Interviewer: The target is a DUF2513 domain-containing protein from Adlercreutzia: MRRDMDLVRRILKDMAEAGGPLKASAFVTEGTTFEEVCYHFRIMDEAGLIKATVTYAGDAPYFAVASELTWEGNDFLATVESDTIWQKVKSRVAKATGDASFSVFKAVAVKMTEAAVMAGL

The starting design is a 75-residue minibinder: SDEDYKKISAEHLKKLSKEQLILMLAMMDKAGAAVVLRKLKKSGNPDFKEIAEAAAKNASKELQKVILAVYREEQ

The predicted pose of the binder on its target:
Amino acid sequence: MRRDMDLVRRILKDMAEAGGPLKASAFVTEGTTFEEVCYHFRIMDEAGLIKATVTYAGDAPYFAVASELTWEGNDFLATVESDTIWQKVKSRVAKATGDASFSVFKAVAVKMTEAAVMAGL
Amino acid sequence: SDEDYKKISAEHLKKLSKEQLILMLAMMDKAGAAVVLRKLKKSGNPDFKEIAEAAAKNASKELQKVILAVYREEQ
């Protein structure tokens, strides 16, 4: 499975708004499967952006919950919450490397946010 | 499904914290919650009573009934 950074951002945004636990099933759509959401919960937990529990029956996930938006996850969200900044970050990363780690996405977003703030001064 | 729940590993459940188990049981469907609770009881989880009680407090009324029924089983 591949990282979908739009899904990552959506999970962070929804976690911030809900103020409580969200099930993986809440993110399932016509274009996004339960297995994809569970994969993202797992990698986001490993990266320290959220606290999540994904449970398996054999190789298949059967339940997952995101219980907490961490301080780092909230900080990441703050840097990419603007749709304008987000589209620029994705475009820049895609142009330079095609894909990148969460820390690289955050670093690019921080630099673009800093530039935007300084231009408004 | 019921078939998927049969594959739930007691070994994987041992890796979950008390807090993770409480949250999962409070939010999962009735069939899944029953299977997980039975496996925790059978495995002799030392926190079983606390987990079941806390999950029931946070669950829907229908799920509470399932949790309490499994808690009282003698199997």
């Amino acid at each position: 499975m591949r990282r979908d950074m739009d899904l990552v951002r959506r999970i962070l945004k929804d976690m911030a708004e809900a103020g409580g636990p969200l099930k993986a099933s809440a993110f399932v759509t016509e274009g996004t499967t339960f297995e994809e959401v569970c994969y993202h919960f797992r990698i986001m937990d490993e990266a320290g952006l959220i606290k999540a529990t994904v449970t398996y029956a054999g190789d298949a996930p059967y339940f997952a919950v995101a219980s907490e938006l961490t301080w780092e996850g909230n900080d990441f969200l703050a840097t990419v919450e603007s749709d304008t900044i987000w589209q620029k970050v994705k475009s820049r990363v895609a142009k330079a490397t095609g894909d990148a780690s969460f820390s690289v996405f955050k670093a690019v977003a921080v630099k673009m946010t800093e530039a935007a703030v300084m231009a408004g001064l | 499904s019921d078939e998927d729940y049969k594959k739930i590993s007691a070994e994987h459940l041992k890796k979950l914290s008390k807090e993770q188990l409480i949250l999962m049981l409070a939010m999962m469907d009735k069939a899944g919650a029953a299977v997980v609770l039975r496996k925790l009881k059978k495995s002799g989880n030392p926190d079983f009573k606390e987990i079941a009680e806390a999950a029931a407090k946070n669950a829907s009324k229908e799920l509470q009934k399932v949790i309490l029924a499994v808690y009282r089983e003698e199997q």

How does it sit?

Designer: Mostly against the target's strands. The binder's first helix lays Leu23, Met24 and Met27 across a patch around target Phe63 and Val65, while its Gln20 hydrogen-bonds to target Thr53. Binder loop residues Tyr5, Ile8 and Met28 gather at target Tyr62. All structures and outcomes here are computed, not measured.

Interviewer: The first trial puts proline in place of binder Ser9, which has no steady contact. Would skipping it mean missing a better binder?

Designer: No, predicted binding falls sharply, and no reliable pose emerges. Proline may restrict a backbone shape the loop needs.

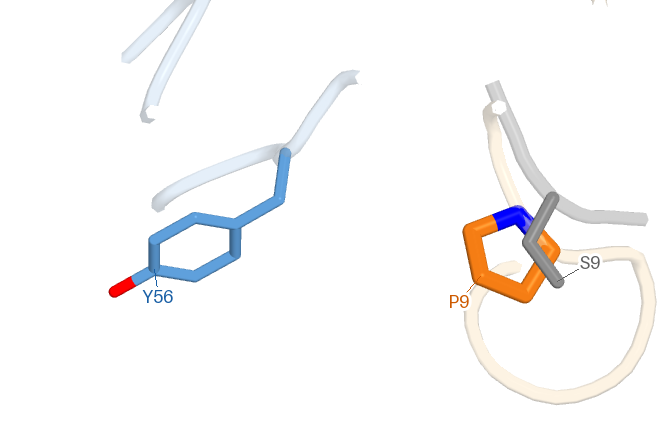
Proline replaces binder Ser9 near target Tyr56, with the old side chain gray, the new one orange and target residues blue. Only one of the repeated predictions is pictured each time, with dashes for its possible hydrogen bonds; the description keeps to bonds found in a majority of the models.

Interviewer: Binder Met28 rests against target Tyr62 and Phe63. With tyrosine in its place, is binding tightened or loosened?

Designer: Greatly loosened, in the prediction, with the binder's placement uncertain. A rigid ring probably fits poorly beside those two aromatics.

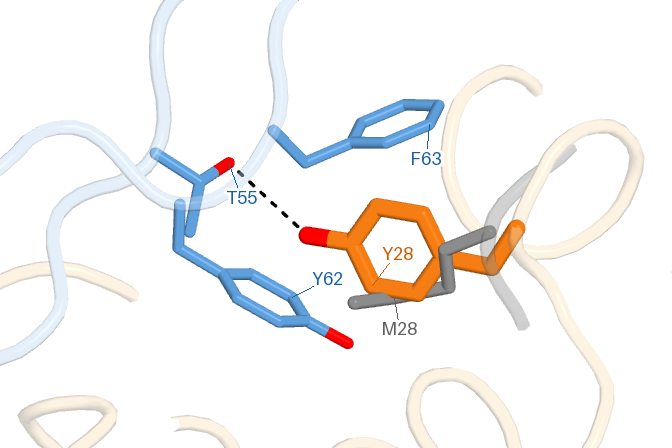
Tyrosine replaces binder Met28 near target Thr55, Tyr62 and Phe63.

Interviewer: Binder Lys7 touches target Ala57, and binder Met24 meets target Thr55 and Phe63. Do serine in place of Lys7, isoleucine in place of Met24 and threonine in place of Met28 undermine the baseline, our best design so far?

Designer: Yes, modelled binding weakens, without a dependable pose. The shorter side chains may lose reach, though no single substitution can be blamed.

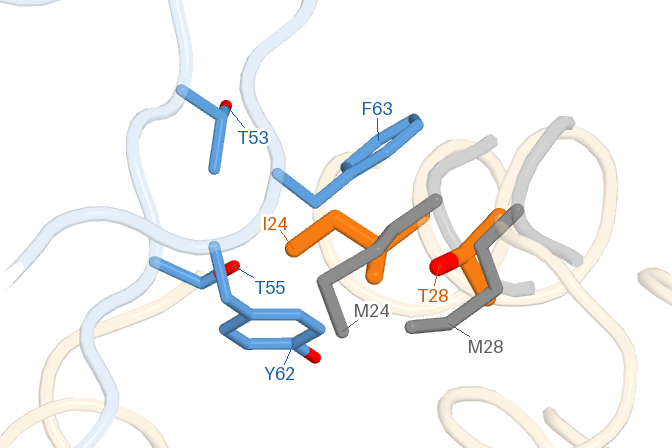
Isoleucine and threonine replace binder Met24 and Met28 near target Thr53, Thr55, Tyr62 and Phe63.

Interviewer: Next come tyrosine in place of binder Gln20, tryptophan in place of Leu23 and tyrosine in place of Met27. Would I miss anything by dropping them?

Designer: Besides Gln20's hydrogen bond, that involves Leu23's contacts with target Pro21, Val65 and Ser67, and Met27's with target Pro21, Lys23, Phe63 and Val65. Drop them; predicted binding is far worse. The pose is unresolved, perhaps because the rings crowd the helix face.

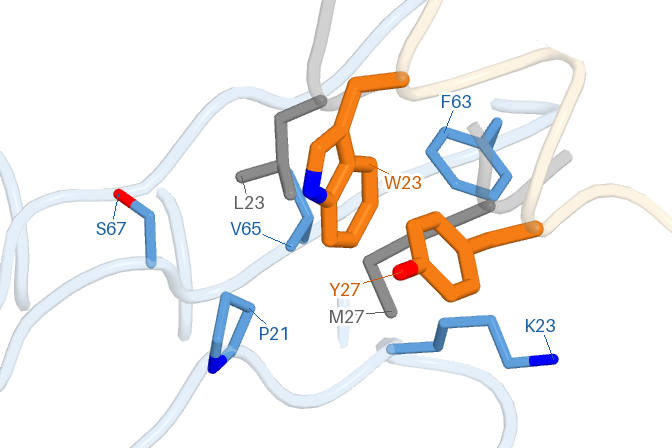
Tryptophan and tyrosine replace binder Leu23 and Met27 near target Pro21, Lys23, Phe63, Val65 and Ser67.

Interviewer: Back at the target's aromatic pair, does leucine in place of binder Met28 tighten or loosen binding?

Designer: It is predicted to loosen it. Leucine still meets target Tyr62 and Phe63, and binder Lys7 and Ser9 gain backbone hydrogen bonds to target Gly58 and Tyr56, so the contacts don't explain the decline.

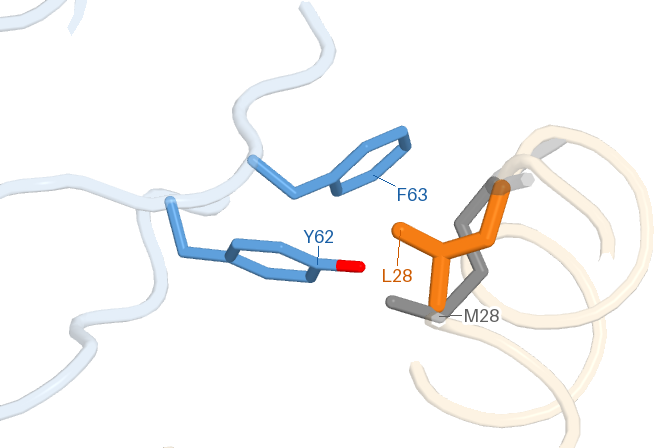
Leucine replaces binder Met28 near target Tyr62 and Phe63.

Interviewer: Take asparagine in place of binder Lys7, tyrosine in place of Met24 and valine in place of Met27. Does changing those contacts around target Ala57 and Phe63 undermine the baseline?

Designer: Yes, severely, by the prediction. No trustworthy pose remains. Uneven packing along the helix is plausible, but the substitutions can't be separated.

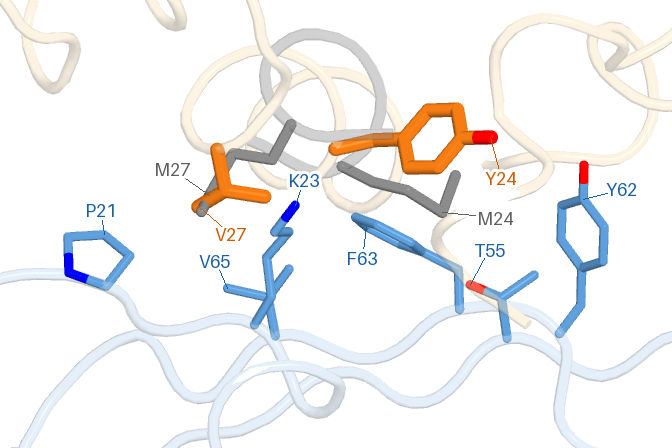
Valine and tyrosine replace binder Met27 and Met24 near target Pro21, Lys23, Thr55, Tyr62, Phe63 and Val65.

Interviewer: Binder Ile8 leans on target Tyr62. Is lysine in its place worth keeping?

Designer: No, computed binding declines. The pose shifts, lysine only grazes target Gly58, and binder Tyr5 and Lys7 lose their packing. New contacts from binder His12 and Val36 apparently can't make up for the loop's lost hydrophobic grip.

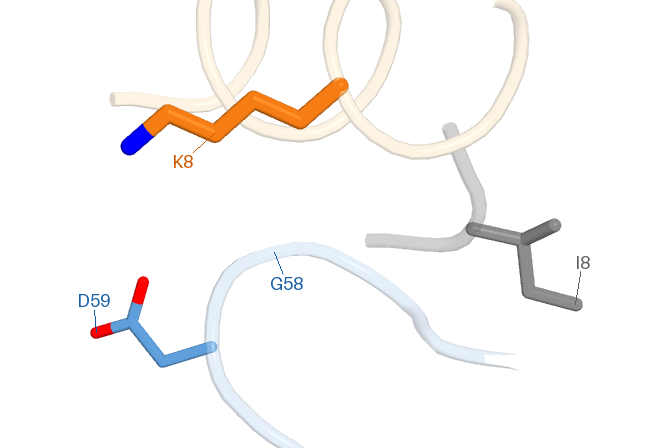
Lysine replaces binder Ile8 near target Gly58 and Asp59, with the old binder laid onto the new pose.

Interviewer: Binder Met27 spans the patch between target Pro21 and Phe63. Is binding tighter or looser with isoleucine in its place?

Designer: Much looser, as modelled, with no convincing pose. The site may need methionine's long, unbranched chain.

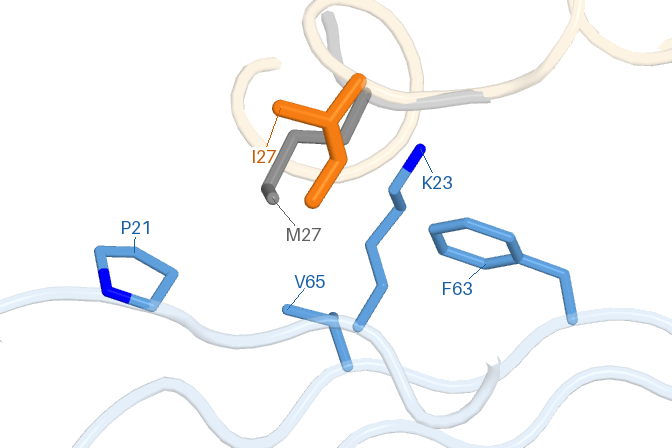
Isoleucine replaces binder Met27 near target Pro21, Lys23, Phe63 and Val65.

Interviewer: Binder Ala10 makes no lasting contact. Does isoleucine in its place undermine the baseline?

Designer: No, predicted binding improves, so Ile10 joins the baseline. It makes no lasting contact either, though binder His12 gains a hydrogen bond to the backbone of target Tyr56. The benefit may be indirect, through loop shape.

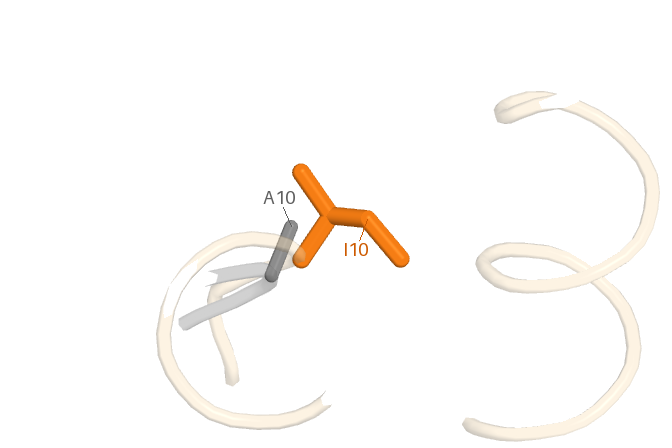
Isoleucine replaces binder Ala10, with no target residue close enough to draw.

Interviewer: Now take arginine in place of binder Asp4, tyrosine in place of Met27 and arginine in place of Asn45. Asp4 brushes target Ala57, Met27 fills its usual patch, and Asn45 has no steady partner. Would dropping this trial cost me anything?

Designer: No, expected binding is far weaker. Arg4 reaches target Phe34 and Tyr62, but Tyr27 lacks the contact with target Val65, and binder Gln20 loses its hydrogen bond. The helix may sit less well.

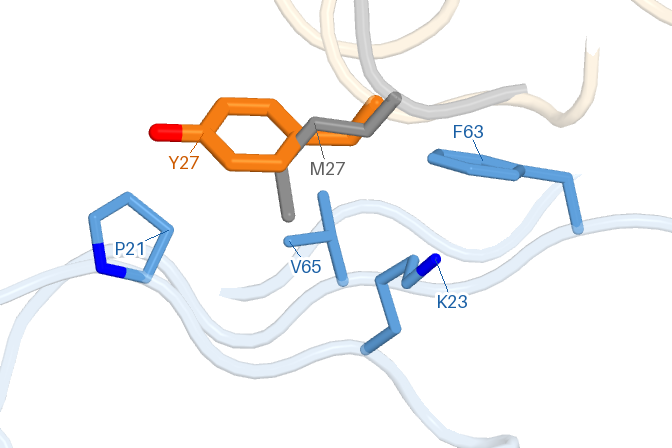
Tyrosine replaces binder Met27 near target Pro21, Lys23, Phe63 and Val65.

Interviewer: And with only tyrosine in place of binder Met27 on that patch, tightened or loosened?

Designer: Greatly loosened in the model, so this substitution is damaging by itself. Tyrosine keeps target Pro21, Lys23 and Phe63, but loses Val65 and a backbone hydrogen bond to Lys23. As with isoleucine, shape seems the likely problem.

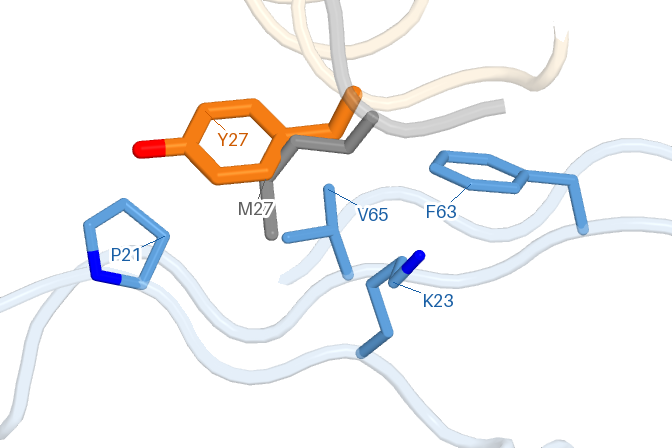
Tyrosine stands in place of binder Met27 beside target Pro21, Lys23, Phe63 and Val65.

Interviewer: Val36, in the binder's second helix, skims target Tyr62. Does tryptophan in its place undermine the baseline?

Designer: Yes, computed binding drops. Tryptophan reaches target Thr55, while binder Leu16 loses that contact and His12 its hydrogen bond. The ring may displace existing packing.

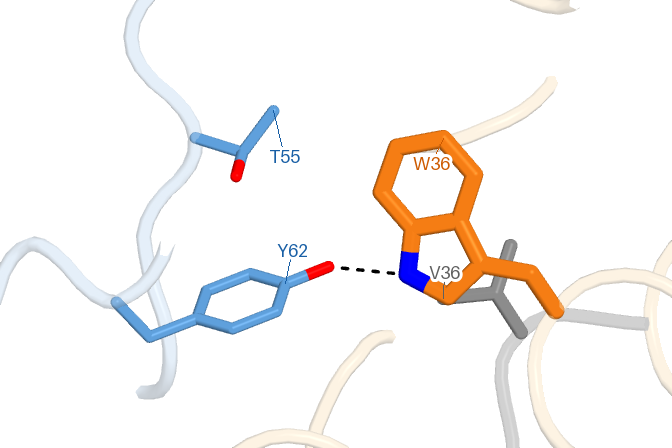
Tryptophan replaces binder Val36 near target Thr55 and Tyr62.

Interviewer: What about just arginine in place of binder Asn45, which has no regular contact? Would omitting it forfeit a better binder?

Designer: No, predicted binding is about the same, and the baseline stays. Arginine finds no partner either. The same His12 and Leu16 contacts disappear from the binder, suggesting neither is decisive.

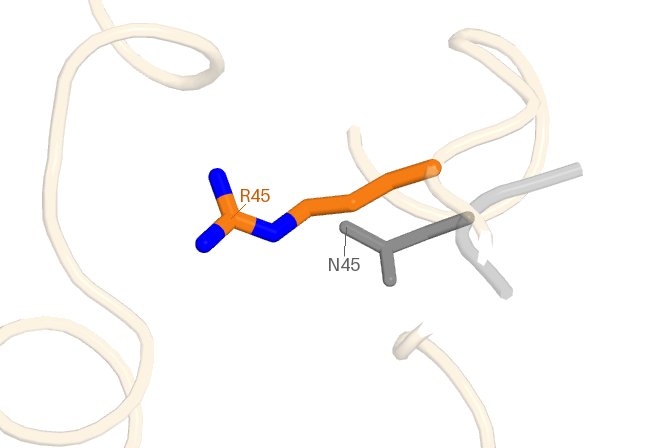
Arginine replaces binder Asn45, with no target residue close enough to draw.

Interviewer: Consider glycine in place of binder Lys7, arginine in place of Leu16 and phenylalanine in place of Met24. The old residues touch target Ala57, Thr55, and Thr55 plus Phe63, respectively. Tightened or loosened?

Designer: Tightened, the prediction says, and all three enter the baseline. In a shifted pose, Phe24 covers target Thr53, Thr55, Phe63, Ala64 and Val65. Arg16 forms a salt bridge with target Asp45, hydrogen-bonds to the backbone of target Ala52 and lies against Thr53. Gly7 makes only glancing contact, but binder Ser9 pairs backbones with target Tyr56. Binder Leu13 meets target Thr55 and binder Asp29 hydrogen-bonds to target Tyr62, while the binder's His12 and Gln20 lose their hydrogen bonds. Broader packing, charge pairing and loop flexibility could each contribute.

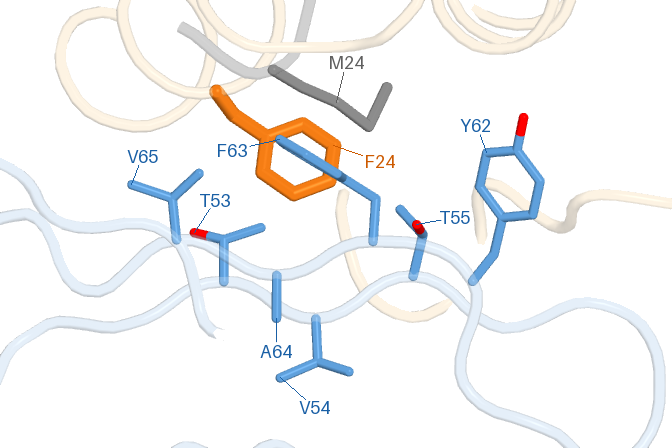
Phenylalanine replaces binder Met24 near target Thr53, Val54, Thr55, Tyr62, Phe63, Ala64 and Val65.

Interviewer: Given those contacts, do histidine in place of binder Arg16, isoleucine in place of Phe24 and asparagine in place of Asp29 undermine the baseline?

Designer: Yes, modelled binding weakens. His16 lacks the salt bridge, Ile24 misses target Ala64 and Val65, and Asn29 lets go of target Tyr62. Any of these losses might matter.

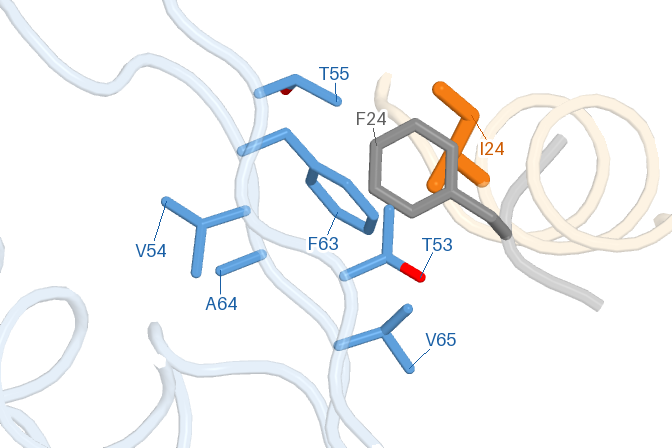
Isoleucine replaces binder Phe24 near target Thr53, Val54, Thr55, Phe63, Ala64 and Val65.

Interviewer: Lysine in place of binder Gly7, leucine in place of Arg16 and isoleucine in place of Phe24 revisit the glancing contact, salt bridge and broad packing. Should I keep them?

Designer: No, predicted binding declines. Binder Gln20 regains its bond to target Thr53, but the salt bridge and Ser9's backbone pairing go, and Ile24 again covers less. This suggests Arg16 or Phe24 matters, without isolating either.

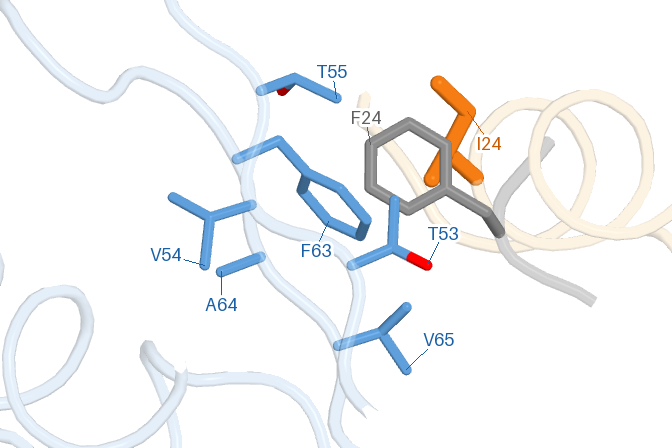
Isoleucine stands in place of binder Phe24 beside target Thr53, Val54, Thr55, Phe63, Ala64 and Val65.

Interviewer: Binder Asp4 has no steady contact in the current pose. With arginine in its place, is binding tightened or loosened?

Designer: Tightened, as computed, so it is carried forward. Arginine hydrogen-bonds to the backbones of target Ala60 and Pro61 and rests on Tyr62. Its length and hydrogen-bond donors probably suit backbone carbonyls that aspartate cannot use.

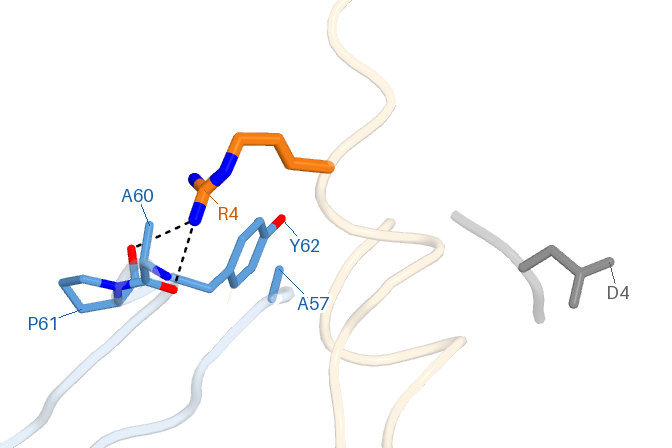
Arginine replaces binder Asp4 near target Ala57, Ala60, Pro61 and Tyr62, with the old binder laid onto the new pose.

Interviewer: Which design comes out best?

Designer: The one carrying Arg4, Gly7, Ile10, Arg16 and Phe24, predicted to bind far better than the start, with a confidently modelled interface: SDERYKGISIEHLKKRSKEQLILFLAMMDKAGAAVVLRKLKKSGNPDFKEIAEAAAKNASKELQKVILAVYREEQ

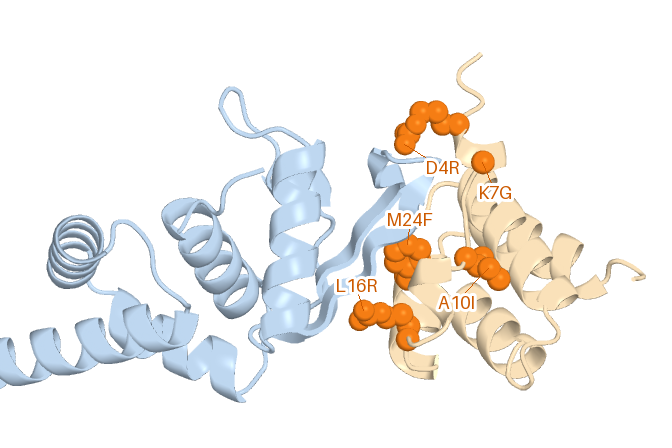
The final complex shows the target pale blue and the binder pale orange, with changed side chains as orange spheres.

Interviewer: So what does this target want?

Designer: The predictions favor a hydrophobic binder face of Leu23, aromatic Phe24 and flexible Met27 over the target's strands and Pro21. Around target Tyr62, they favor packing from binder Tyr5, Ile8 and Met28, with Asp29 as a polar partner. Long hydrogen-bond donors complete the interface: binder Arg4 to the target's backbone, and Arg16 to target Asp45, although Gly7, Arg16 and Phe24 are supported only as a group. The predictions argue against proline at binder position 9, whose backbone pairs with target Tyr56, lysine at 8, tryptophan at 36, and the rings or branched side chains tried at 27 and 28.